Side-chain changes in a minibinder against Retrotransposon Gag-like protein 8

The starting design was a 63-residue minibinder that rested two helices against Retrotransposon Gag-like protein 8 from Laurasiatheria. Every structure you will hear about was computed, as was every verdict on whether a change helped, hurt or left binding alone; nothing was measured.

The target sequence, possibly one domain of the protein: MDGRVQLIKALLALPIRPQTRRWRNPIPFPETFDGDTDRLPEFIVQTGAYMLVDENLFTNDALKVTFLITRMTGPALQWVIPYIRKQSPLLNDYRGFLAEMKRVFGWVEDEDF

The starting binder: PEDPDVRFYRNEEARLKAQEEEVRASGADDEDTRRYLRKLRRERRQYRRLRRIKQEELAEEAQ

A model of the two together, with the target as the first chain:
Amino acid sequence: MDGRVQLIKALLALPIRPQTRRWRNPIPFPETFDGDTDRLPEFIVQTGAYMLVDENLFTNDALKVTFLITRMTGPALQWVIPYIRKQSPLLNDYRGFLAEMKRVFGWVEDEDF
Amino acid sequence: PEDPDVRFYRNEEARLKAQEEEVRASGADDEDTRRYLRKLRRERRQYRRLRRIKQEELAEEAQ
């Protein structure tokens, strides 16, 4: 056990980088979101984790919100289109955009049909 | 004069309802068909939710 720890520490101290030509995000590319309430928590976690690991790309809220929008399809995409058309301030407010998504898609269905 | 976003959501609700009716009229009753019907119904409910939210926003703006 202690030998494995010392080996790991020694490898980390070496000035060697992994044999890859380019760094790749180890978090899987997030799946799309069509507005299904049951999938909203997973969407938030998957997109959040992906962006957290790639700090050099996601440097401001506009980039983060744009990334979320690229992952939207169906009713979710149709919901966001008016915000884009009107240049909503939420497009530059990642936490505010998430809060609005939770308000719109985070509800529990009623029997009302 | 209906708001264009409300009209769009209403039209999508109607389109999805018509698709549900066509699938039911086909008589198919396998698992893939039932799964597809559930997807259509979920999508129609999502557009209904979007329509209601927009209508609430418009009502608040009118106050």
């Amino acid at each position: 056990m202690d030998g494995r720890v010392q080996l790991i520490k020694a490898l980390l101290a070496l000035p060697i980088r992994p044999q890859t030509r380019r760094w790749r995000n180890p978090i899987p590319f997030p799946e799309t979101f069509d507005g299904d309430t049951d999938r909203l928590p997973e969407f938030i976690v998957q997109t959040g984790a992906y962006m957290l690991v790639d700090e050099n790309l996601f440097t401001n809220d506009a980039l983060k919100v744009t990334f979320l929008i690229t992952r939207m399809t169906g009713p979710a995409l149709q919901w966001v289109i008016p915000y884009i058309r009107k240049q909503s301030p939420l497009l530059n407010d990642y936490r505010g955009f998430l809060a609005e998504m939770k308000r719109v898609f985070g509800w529990v269905e009623d029997e009302d049909f | 004069p209906e708001d264009p976003d409300v009209r769009f959501y209403r039209n999508e609700e109607a389109r999805l309802k018509a698709q549900e009716e066509e699938v039911r009229a086909s008589g198919a009753d396998d698992e893939d068909t039932r799964r597809y019907l559930r997807k259509l119904r979920r999508e129609r409910r999502q557009y209904r939710r979007l329509r209601r939210i927009k209508q609430e926003e418009l009502a608040e703006e009118a106050q």

The binder's second helix made most of the contacts. At one end, its K39 and R42 formed salt bridges with the target's D34 and D36. In the middle, its E43, Q46, Y47 and L50 gathered around the target's P75. Farther along, its R49, I53 and E57 met the target's R103 and V104. From the first helix, binder D5 and F8 reached the target helix bearing Q78, P82 and R85. Each variant was compared with the parent sequence, meaning the best design up to that point.

1. We began with D5Y, in the first helix. The aspartate lay against the target's P82 and formed a salt bridge with its R85. Predicted binding after this change was sharply reduced. The variant could not be placed reliably on the target, so I have no new contacts to show you. Tyrosine removes the charge that complemented R85 and adds a bulky ring, and either might have been responsible.

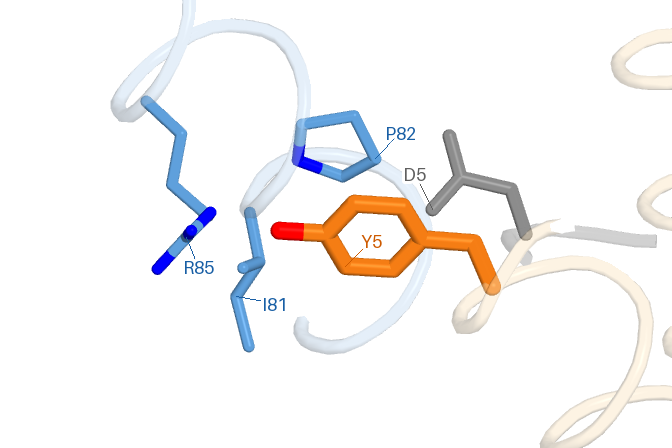
D5Y beside the target's I81, P82 and R85, with the old side chain in gray, the new one in orange and target residues in blue. Here and below, any dashes link polar atoms that lie close in one sampled model; a bond that most other predictions lack is treated as absent in the text.

2. The R45Y variant changed a second-helix arginine that only grazed the target's E109. It was predicted to be a weaker binder than the parent sequence. The tyrosine found no consistent partner. The target's tail is rich in acidic residues, so a positive charge nearby may have been useful even without close contact.

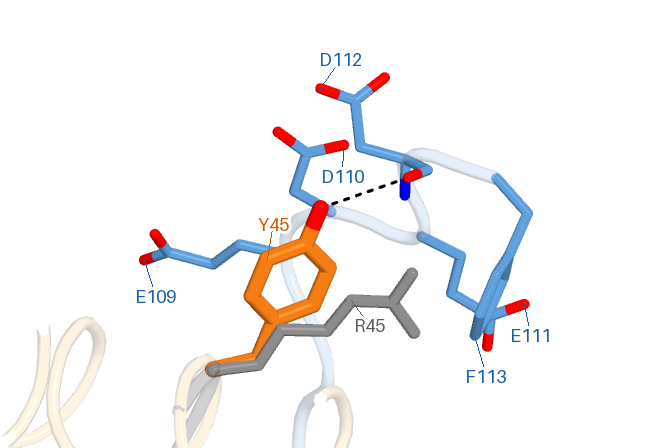
R45Y and the target's tail, from E109 to F113.

3. Y9W altered a first-helix tyrosine that brushed the target's Q78, W79 and P82. This variant was expected to associate far less readily than the parent sequence. No dependable binding arrangement emerged. Such light contacts hardly explain so large a loss, though the bigger indole ring may have lacked room.

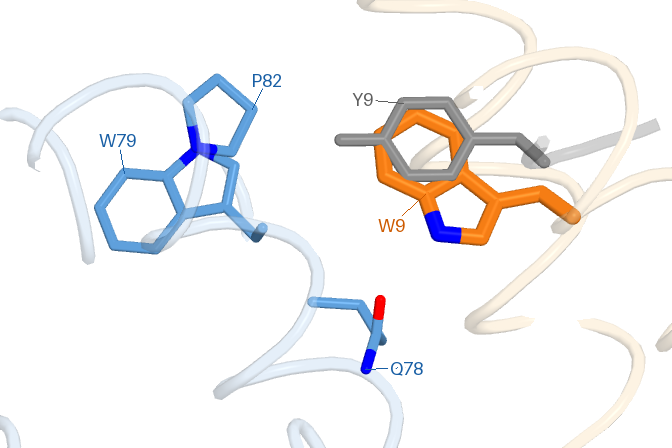
Y9W with the target's Q78, W79 and P82.

4. Q46H took us to the middle of the second helix, where the glutamine hydrogen-bonded to the backbone of the target's G35 and leaned on G35 and P75. In the prediction, this was a major setback. The variant's position on the target was left uncertain. A rigid imidazole may have been unable to meet that backbone without crowding its surroundings.

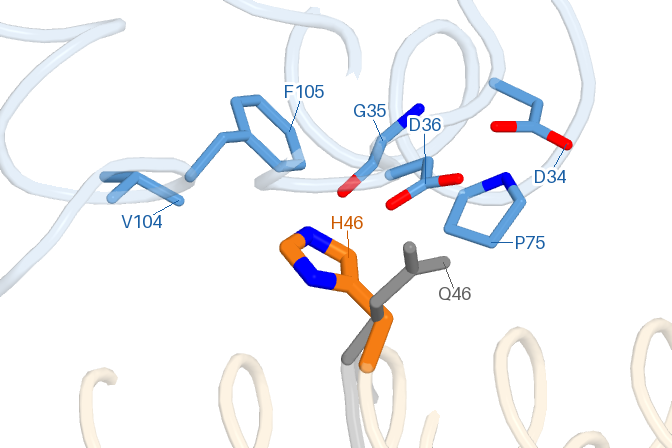
Q46H among the target's D34, G35, D36, P75, V104 and F105.

5. Next door, Y47L replaced a tyrosine that rested against the target's P75 and Q78. With leucine there, binding was predicted to weaken greatly. Again there was no trustworthy model of the complex. Aromatic rings stack well against proline, and a shorter, branched side chain probably could not supply the same broad surface.

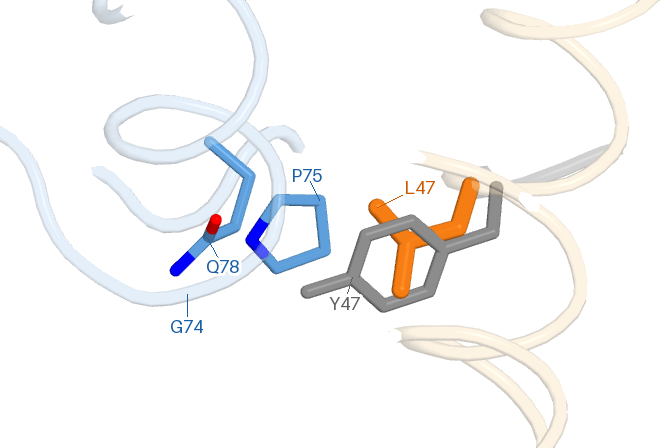
Y47L near the target's G74, P75 and Q78.

6. Two second-helix changes came together, R42H and R49Q. R42 lay against the target's D36 and formed a salt bridge with it, while R49 hydrogen-bonded to the backbone of the target's R103 and V104 and touched its W107. Computed binding fell steeply. The variant settled into no convincing position. Both changes traded a long, positive side chain for a shorter, largely neutral one, and we cannot divide the blame between them.

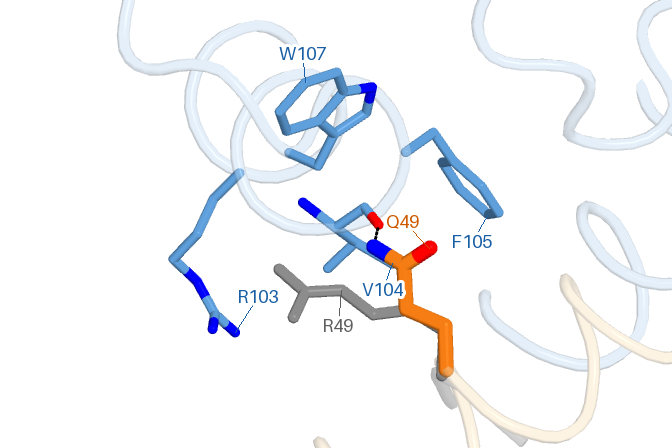
R49Q, one of the two changes, with the target's R103, V104, F105 and W107.

7. This variant combined D5Y with L50F. D5 had its contacts with the target's P82 and R85, and L50, in the second helix, sat against a hydrophobic patch formed by the target's P75, W79 and F105. The variant was modelled as a much weaker binder. Its placement was unresolved. Since D5Y alone had been enough to do that, we learned little about phenylalanine at position 50.

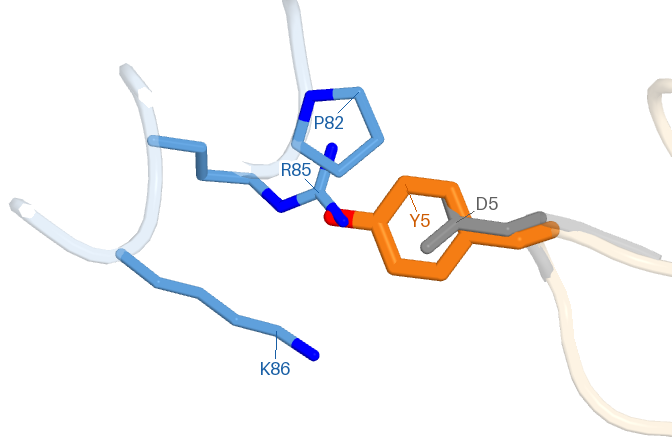
D5Y near the target's P82, R85 and K86, with the variant laid onto the earlier design's pose.

8. K39Y replaced the second-helix lysine that formed a salt bridge with the target's D34. The variant was predicted to associate much less readily than the parent sequence. The tyrosine made no lasting contact with the target. Losing a positive charge beside an acidic loop is the likeliest explanation.

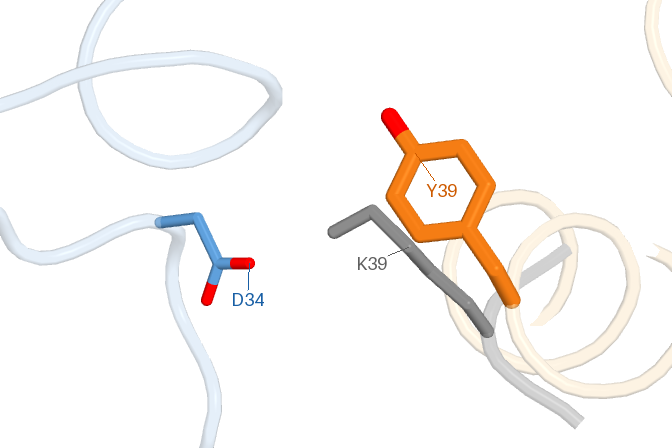
K39Y and the target's D34.

9. Q46S and I53V shortened two side chains on the second helix. Q46 had its hydrogen bond to the target's G35 backbone and its contacts with G35 and P75, and I53 rested on the target's V104. The pair was a predicted improvement, and this variant became the parent sequence. S46 kept the hydrogen bond and the contact with P75, V53 only skimmed the target's R103 and V104, and binder R49 lost touch with the target's W107. Serine may have met the backbone without the crowding we suspected for histidine, but neither change was tested alone, so neither can claim the gain.

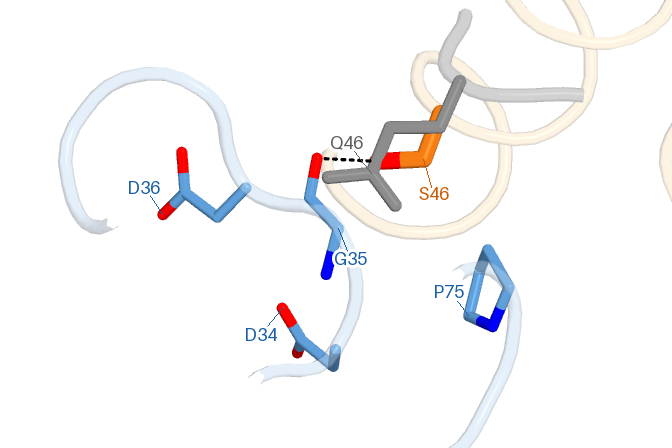
Q46S with the target's D34, G35, D36 and P75.

10. E57D came next, near the end of the second helix. The glutamate formed a salt bridge with the target's R103 but also sat close to its negatively charged E100. Binding was predicted to strengthen, and the change was carried forward. The aspartate kept the salt bridge and no longer lay close to E100. Being one carbon shorter, it may have preserved the attraction while easing the repulsion.

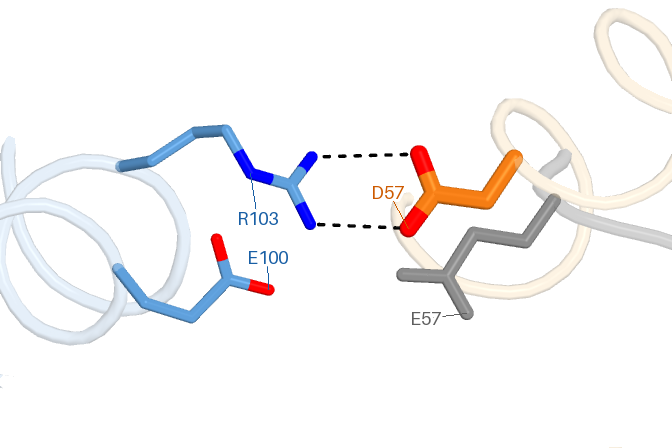
E57D with the target's E100 and R103.

11. L50Y returned us to the leucine against the target's P75, W79 and F105. Predicted binding was reduced. The tyrosine kept those contacts, reached the target's V104 and hydrogen-bonded to the backbone of P75, but binder S46 lost its hydrogen bond to the target's G35. Notice that added contacts were no guarantee of a better design. The larger ring may have nudged the helix away from the loop.

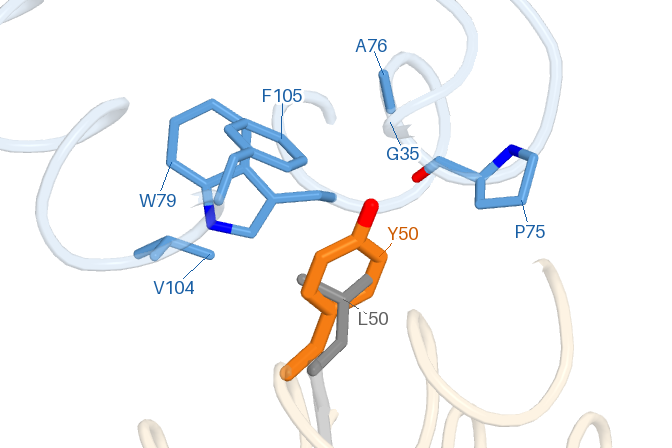
L50Y among the target's G35, P75, A76, W79, V104 and F105.

12. L50I swapped the same leucine, on the same hydrophobic patch, for its isomer. This variant was computed to be the stronger binder and became the parent sequence. I50 still touched the target's P75, W79 and F105, and binder V53 now sat firmly against the target's V104. Isoleucine's branching perhaps seated the helix better without adding bulk. Binder D57 also came close to the target's E100 again, so relieving that repulsion may not have been the whole story for E57D.

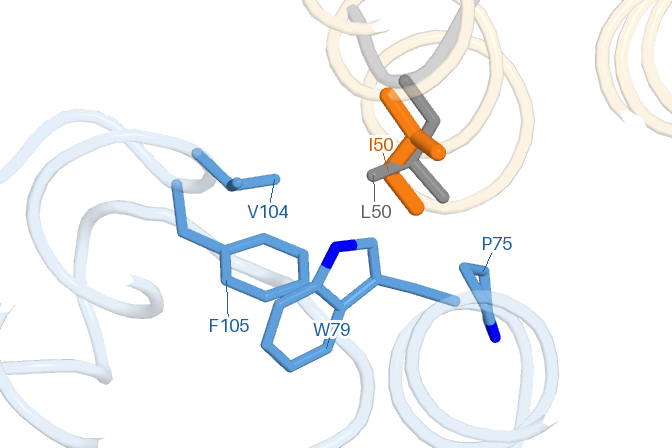
L50I with the target's P75, W79, V104 and F105.

13. R42H was then paired with Y47M. R42 held its salt bridge to the target's D36, and Y47 lay against the target's P75 and Q78. The variant was expected to associate far less readily than the parent sequence. The binder shifted on the target. H42 hydrogen-bonded to the target's D36 and D38 in place of the salt bridge, and M47 kept P75 but lost Q78. The first helix found new contacts with P75 and Q78, while binder D5 left P82 and R85, and binder E43 left P75. The new arrangement was apparently a poor substitute, though either change could have caused it.

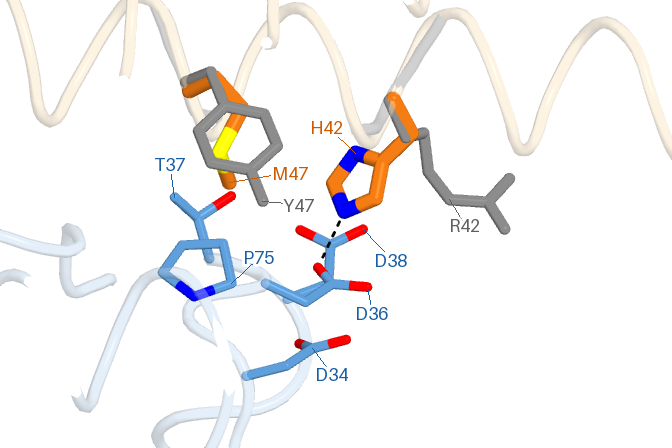
R42H and Y47M with the target's D34, D36, T37, D38 and P75, the old binder laid onto the new pose.

14. Y47L was tried on the current parent sequence, where the tyrosine still spanned the target's P75 and Q78. The prediction was a severe setback. Leucine reached P75 alone. Binder Y9 and E12 gained contacts with the target's W79 and Q78, respectively, but binder D5 lost its salt bridge to R85. As with methionine, this suggested that the tyrosine's reach to Q78 helped keep both helices in place.

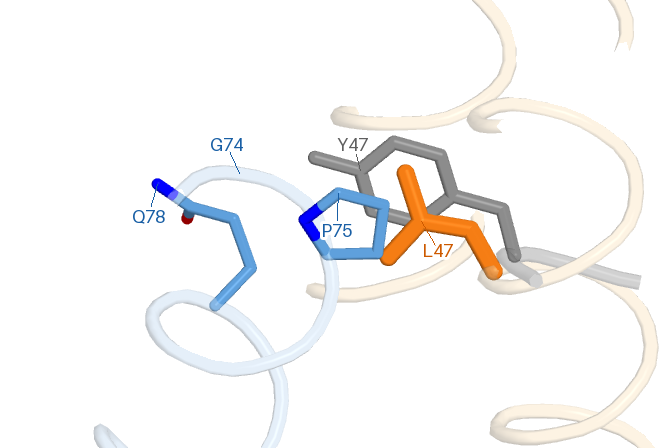
Y47L in the later design, beside the target's G74, P75 and Q78.

15. I50T changed the isoleucine that touched the target's P75, W79 and F105. With threonine introduced, binding was predicted to weaken markedly. Only the contact with W79 survived. Threonine branches like isoleucine but is smaller and polar, so it probably left the hydrophobic patch poorly covered.

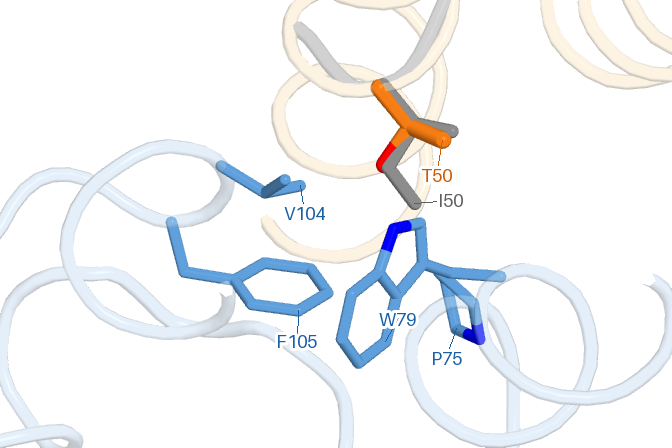
I50T with the target's P75, W79, V104 and F105.

16. E43Y replaced a second-helix glutamate that leaned on the target's P75 and sat near the like charge of its D34. Modelled binding dropped substantially. The tyrosine lay against the target's D34, G74 and P75, and the charge conflict was gone. Those contacts look favorable and do not explain the loss.

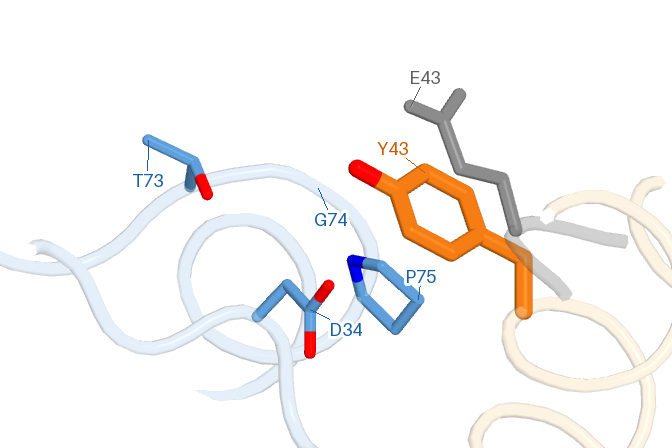
E43Y with the target's D34, T73, G74 and P75.

The best design overall was variant 12, carrying Q46S, L50I, I53V and E57D. It was predicted to bind far better than the starting design, with a confidently modelled interface.

Its sequence: PEDPDVRFYRNEEARLKAQEEEVRASGADDEDTRRYLRKLRRERRSYRRIRRVKQEDLAEEAQ

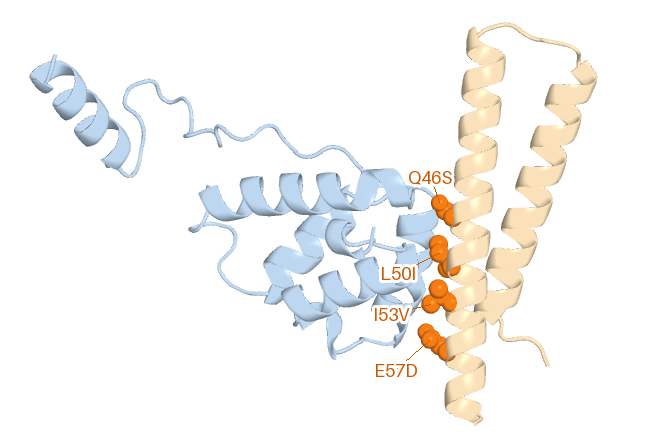
The whole final complex, with the target in pale blue, the binder in pale orange and the side chains that differ from the start as orange spheres.

So what does this target want from a binder? The predictions favor a close fit around its P75. That means a medium-sized aliphatic side chain at binder position 50, best of all isoleucine, against P75, W79 and F105, and tyrosine at 47 to span P75 and Q78. They favor a compact hydrogen-bonding residue at 46 for the G35 backbone and a modest hydrophobic one at 53 for V104, although serine and valine were only tested together.

Around that center, the predictions favor complementary charges: aspartate at binder positions 5 and 57 for the target's R85 and R103, and positive residues at 39, 42 and 45, toward its acidic loop and tail. Some caution is due, because K39's salt bridge was absent from the final model, and R42 was never changed alone, nor was R49, which ended up against the target's V104 and F105. The predictions argue against giving up the ring at 47, putting threonine at 50, or introducing new or larger rings, which fared worse at positions 5, 9, 39, 43, 45, 46 and 50, even where they added contacts.